# Side-chain changes in a minibinder against a chemoreceptor zinc-binding domain

The starting design is a helical minibinder of 92 residues that rests its first and fourth helices against a chemoreceptor zinc-binding domain-containing protein from Neisseriaceae. All structures and effects on binding described here come from computational prediction, not from laboratory measurement.

Target sequence: MDLKLWIEQYNAGKDVPLNLTTAQQDLHGLYLLEAIAAHEAWIEKLESTLRGKNPEEYDPAVVGVDHLCKLGKWLYGDGLFLDKYPEYEVVKNAHARFHQCAGDILQNHRKGYLMEAISALRHELIDLSKEVKVALVSLLDKVQTN

Starting design: SREAQRVFAAVEAIGAAFLFGDISAGEALRRLDRVPRNPGLAELRAALNRYLYVANLPEDSPERVRGVDIARLKAVELFRENYDRLQREARQ

On the binder's first helix, E12, L19 and F20 cover a largely hydrophobic patch around target L50, L114, M115 and I118. In the following loop, binder D22 pairs with target R51. From the fourth helix, R80 meets target M115 and forms a salt bridge with target E116, while Y83, Q87 and R91 hydrogen-bond to the target backbone at K111 or G112.

Each mutant changes the binder and is compared with the incumbent, the best design so far.

## 1. Y83H

Binder Y83 hydrogen-bonds to the backbone of target G112 and lies against L114 and M115. The predicted verdict on Y83H is greatly improved binding, and this mutant becomes the incumbent. Histidine keeps only the contact with target M115. A smaller ring may fit more easily here, but the contacts alone do not explain the gain.

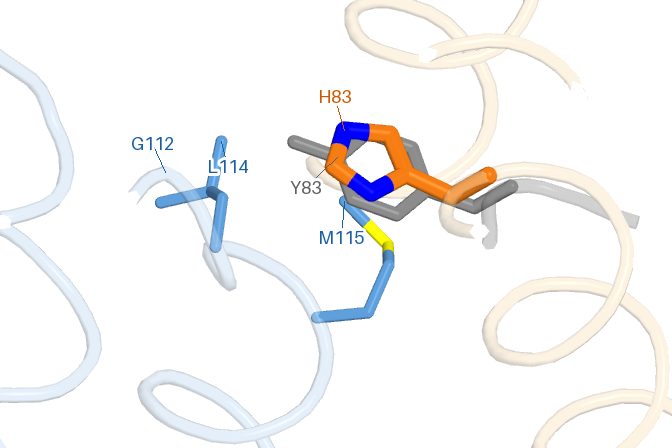
Y83H beside target G112, L114 and M115, with the old side chain gray, the new one orange and target residues blue. Throughout, dashed lines are the polar contacts of just the one model drawn; the text follows the consensus of the predictions, so the two can differ.

## 2. D22G

Binder D22 forms the loop's salt bridge with target R51. With D22G, the interface is predicted to be far worse than the incumbent's. No reliable bound arrangement emerges, plausibly because glycine removes the charge pair and loosens the loop.

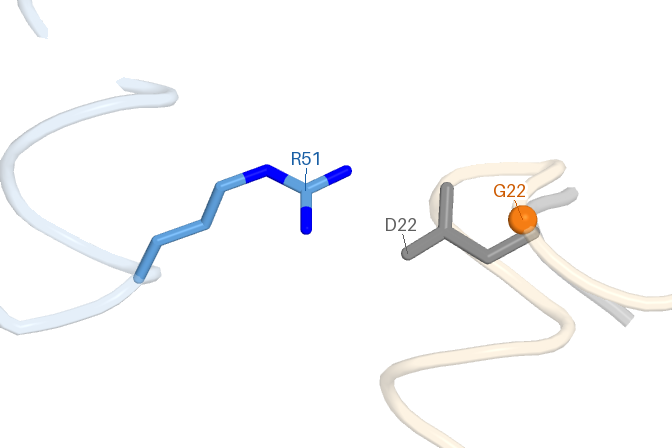
D22G beside target R51.

## 3. E12Y

Binder E12, on the first helix, rests against target L114. Introduced into the incumbent, E12Y produces a large loss in predicted binding. Tyrosine touches target L50, G52 and L114 and hydrogen-bonds to H109 and the L50 backbone, but the binder shifts. Although other contacts form, binder L19 leaves target I118, and binder R80 and H83 leave target M115. The bulky ring seems to gain its contacts at the expense of the original seating.

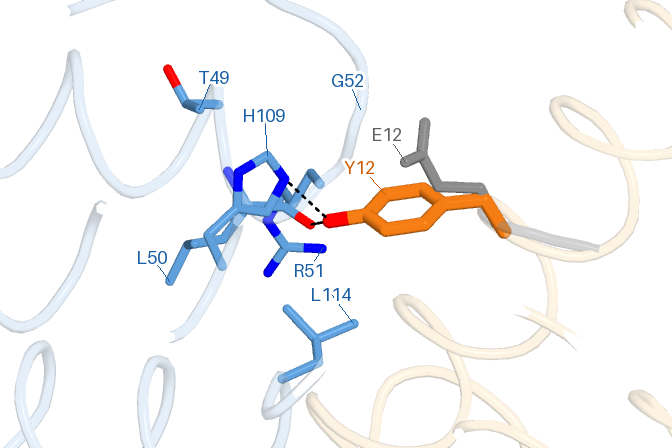
E12Y near target L50, G52, H109 and L114, with the old binder laid onto the new pose.

## 4. F20Q

Binder F20 nestles among target E47, L50, R51 and I118, and its backbone hydrogen-bonds to target R122. Judged against the incumbent, the F20Q mutant's modelled hold is far looser. The binder cannot be placed with confidence, which suggests that a flexible polar amide is a poor substitute for the ring's broad nonpolar face.

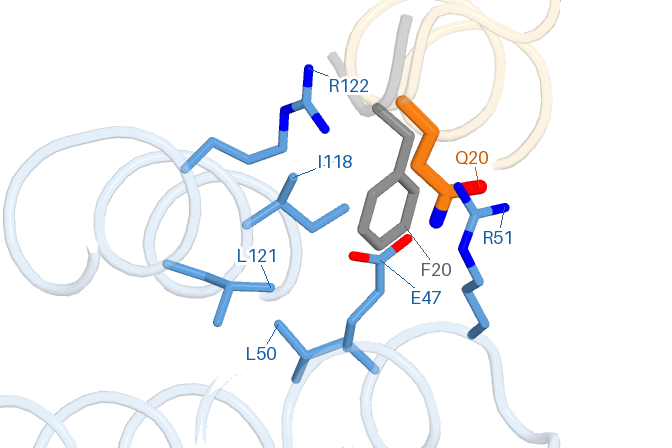
F20Q laid onto the earlier pose, among target E47, L50, R51, I118 and R122.

## 5. R91L

Near the binder's C-terminus, R91 hydrogen-bonds to the backbone of target K111. Basically, R91L leaves predicted binding about where it is, and the change is not kept. Leucine makes no lasting target contact, so this peripheral hydrogen bond probably contributes little.

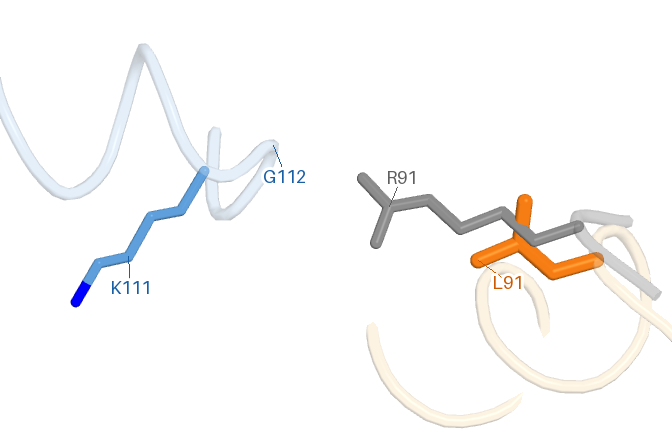
R91L beside target K111 and G112.

## 6. L19M

Binder L19 sits against target M115 and I118. The computed verdict on L19M is reduced binding. Methionine keeps both contacts and also reaches target S119, so lost contact is not the explanation. Its more flexible chain may cost more to hold in place.

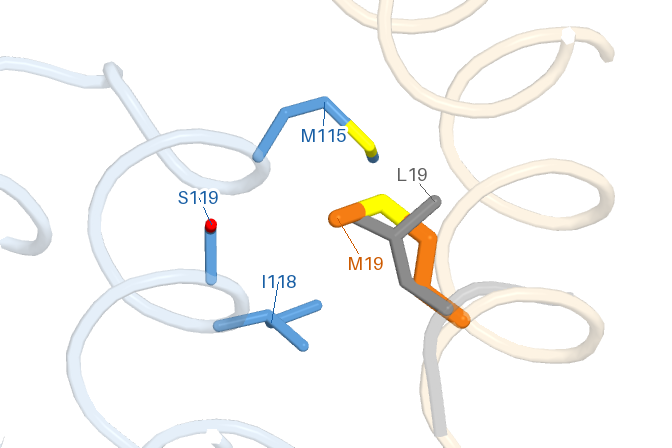
L19M beside target M115, I118 and S119.

## 7. F20L

The ring of binder F20 spans target E47, L50, R51 and I118. The F20L interface is expected to be much weaker than that of the incumbent. No dependable pose is found. Hydrophobicity alone appears insufficient, since leucine lacks the reach and flat surface of phenylalanine.

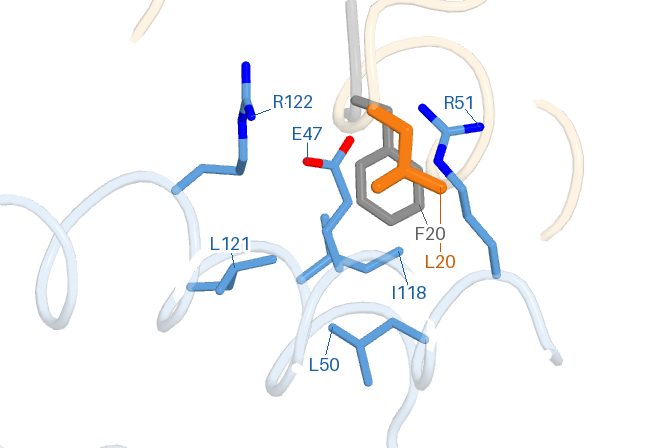
F20L among target E47, L50, R51, I118 and R122.

## 8. F20R + G21D + R80F

Binder F20 occupies the site around target L50 and I118, binder G21 only grazes target R122, and binder R80 leans on target M115. Introduced together, F20R + G21D + R80F produce a large predicted loss in binding. The mutant has no well-defined placement. Losing the ring at position 20 is a plausible cause, given the other changes there, but the three effects cannot be separated.

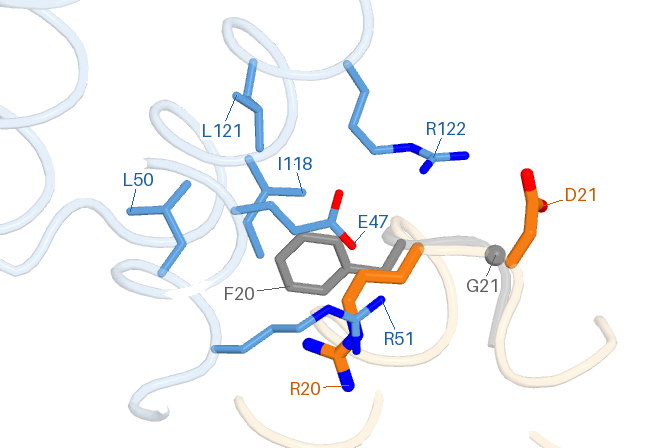
F20R and G21D laid onto the earlier pose, near target E47, L50, R51, I118 and R122.

## 9. F20Y

F20Y adds a hydroxyl to the binder ring that touches target E47, L50, R51 and I118. Compared with the incumbent, this mutant's predicted hold is looser. Tyrosine retains most contacts, including the backbone hydrogen bond to target R122, but loses target L50. The ring apparently preserves the pose, while its polar tip suits the nonpolar site less well.

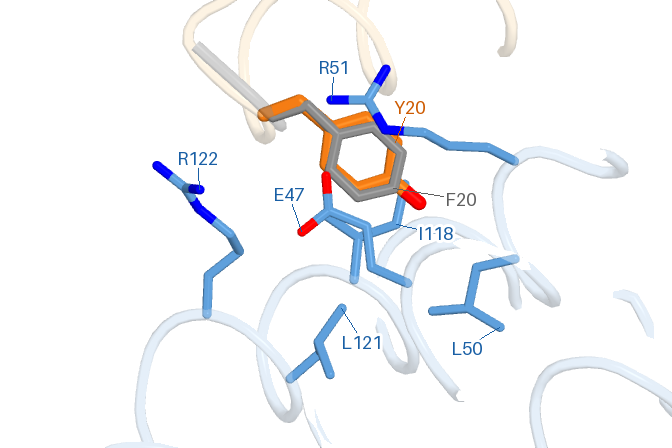
F20Y among target E47, L50, R51, I118 and R122.

## 10. D22N

D22N puts a neutral amide in place of the binder carboxylate that pairs with target R51. In short, the change pushes predicted binding sharply downward, and no trustworthy pose remains. Because asparagine is close to aspartate in size, the negative charge is probably what matters.

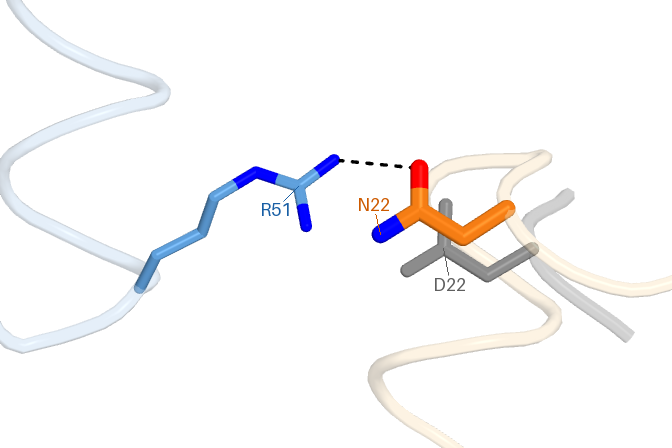
D22N beside target R51.

## 11. L19I

L19I moves the branch point of the binder side chain lying on target M115 and I118. The modelled verdict is greatly reduced binding. The binder's position becomes uncertain, perhaps because branching next to the backbone fits both the helix and the target surface less well.

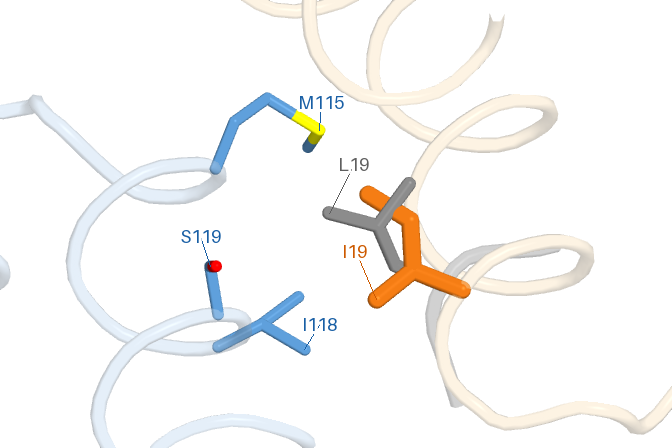
L19I laid onto the earlier pose, beside target M115, I118 and S119.

## 12. L19P

L19P replaces the same first-helix leucine, the partner of target M115 and I118. The resulting interface is predicted to be far poorer than the incumbent's. No convincing complex forms in the model. Proline lacks leucine's reach and a backbone amide hydrogen, so it may disturb both packing and helix.

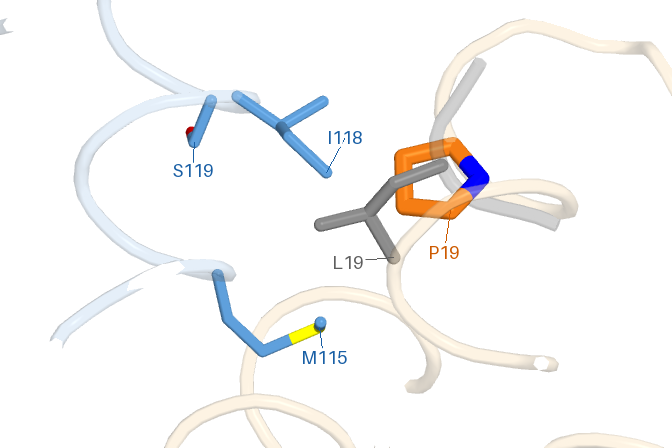
L19P laid onto the earlier pose, beside target M115, I118 and S119.

## 13. R80E

In the incumbent, binder R80 touches target M115, without the starting design's salt bridge to target E116. Introduced here, R80E produces a gain in predicted binding and joins Y83H in the new incumbent. Glutamate lies against both M115 and E116. Charge pairing cannot explain an acid doing better beside another acid, though its less bulky chain may fit better than arginine's.

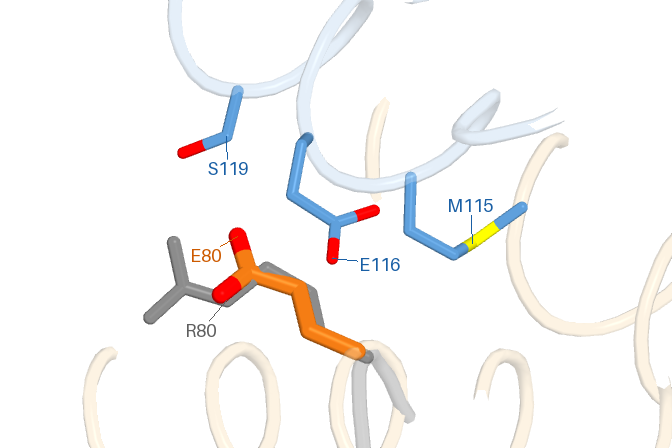
R80E beside target M115, E116 and S119.

## 14. E80L

Binder E80 now contacts target M115 and E116. Judged against the incumbent, the E80L mutant's computed hold is looser. Leucine keeps both contacts and adds target S119, while binder L19 gains target S119 and binder F79 gains target M115. The added contacts do not account for the loss, but a wholly nonpolar side chain may be ill suited beside the charged E116.

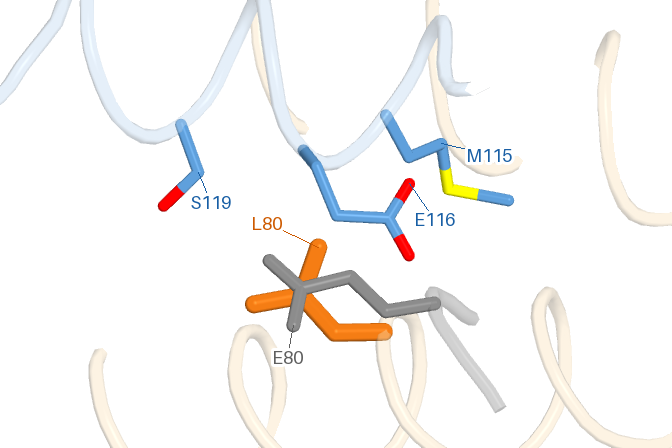
E80L beside target M115, E116 and S119.

## 15. E80D

E80D shortens the binder side chain that lies along target M115 and E116. Basically, it drives expected binding steeply downward. Aspartate still touches M115, but its charge sits close to that of E116. Glutamate's extra methylene presumably lets it avoid some of this repulsion.

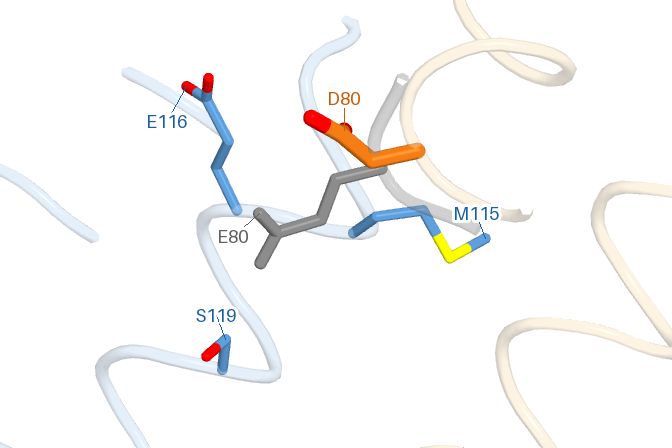
E80D beside target M115, E116 and S119.

## 16. R6A + E12Q + F20L

On the binder's first helix, R6 has no persistent target contact, E12 touches target L114, and F20 fills the site around target L50 and I118. The predicted verdict on R6A + E12Q + F20L is much weaker binding, with no reliable pose. F20L alone causes a large predicted loss too, so little can be inferred about its companions.

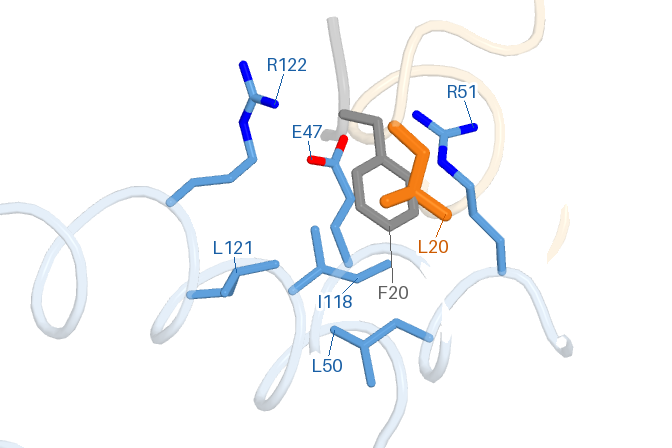
F20L among target E47, L50, R51, I118 and R122.

## 17. A46P + A75L + E80K

Binder A46, in the third helix, and A75, in the fourth, make no stable contact with the target, whereas E80 touches target M115 and E116. With A46P + A75L + E80K, the interface is predicted to be better than the incumbent's, and all three changes are kept.

P46 and L75 likewise lack stable target contacts, while K80 lies against target Y113 and E116. Binder E12 gains target M115 as binder H83 loses it, and binder L19 gains target S119 and a backbone hydrogen bond to target R122. Lysine's slender chain and positive charge may suit the neighbourhood of E116, but no mutant isolates it, and the other changes could act through the binder's fold.

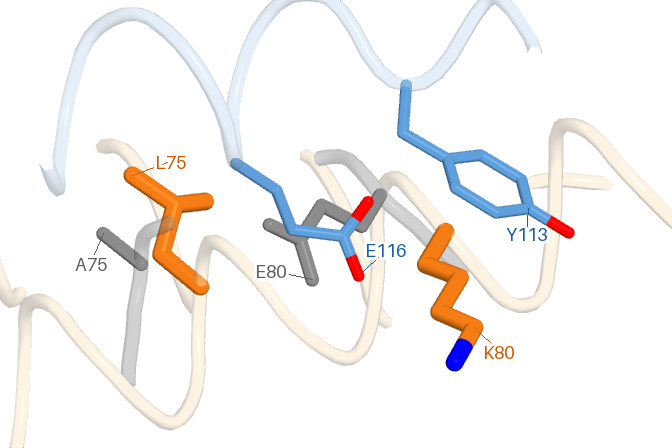
E80K and A75L with target Y113 and E116, the old binder laid onto the new pose.

## The resulting design and what the target favors

The best design overall carries A46P + A75L + R80K + Y83H relative to the start. It is predicted to bind far better, and its interface is modelled with confidence.

Final design: SREAQRVFAAVEAIGAAFLFGDISAGEALRRLDRVPRNPGLAELRPALNRYLYVANLPEDSPERVRGVDIARLKLVELFKENHDRLQREARQ

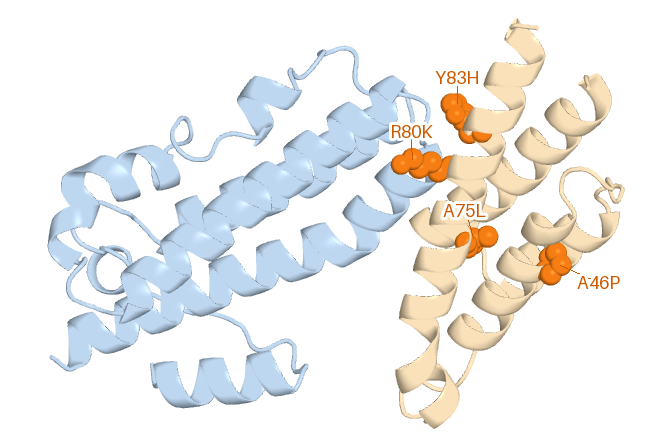
The whole final complex, with the target pale blue, the binder pale orange and the side chains that differ from the start as orange spheres.

The binder's fourth helix now runs along the target from G112 to E124. Binder R72 hydrogen-bonds to target S119, touches H123 and forms a salt bridge with E124. Binder V76 and F79 cover target M115, and binder H83 and D84 meet target Y113. Binder E77 sits near the like charge of target E116, with untested consequences.

The predictions favor an interface anchored by binder positions 19, 20 and 22: leucine against target M115 and I118, phenylalanine in the site around target L50 and I118, and a negative charge facing target R51. On the fourth helix, they favor histidine over tyrosine at 83 and a flexible, charged side chain at 80, either glutamate or, alongside A46P + A75L, lysine. The arginine at 91 appears dispensable.

They disfavor tyrosine at binder position 12, leucine or aspartate at 80, and every replacement tried at the three anchors, even conservative ones. On this target, predicted binding seems to depend more on matching shape and charge than on adding contacts.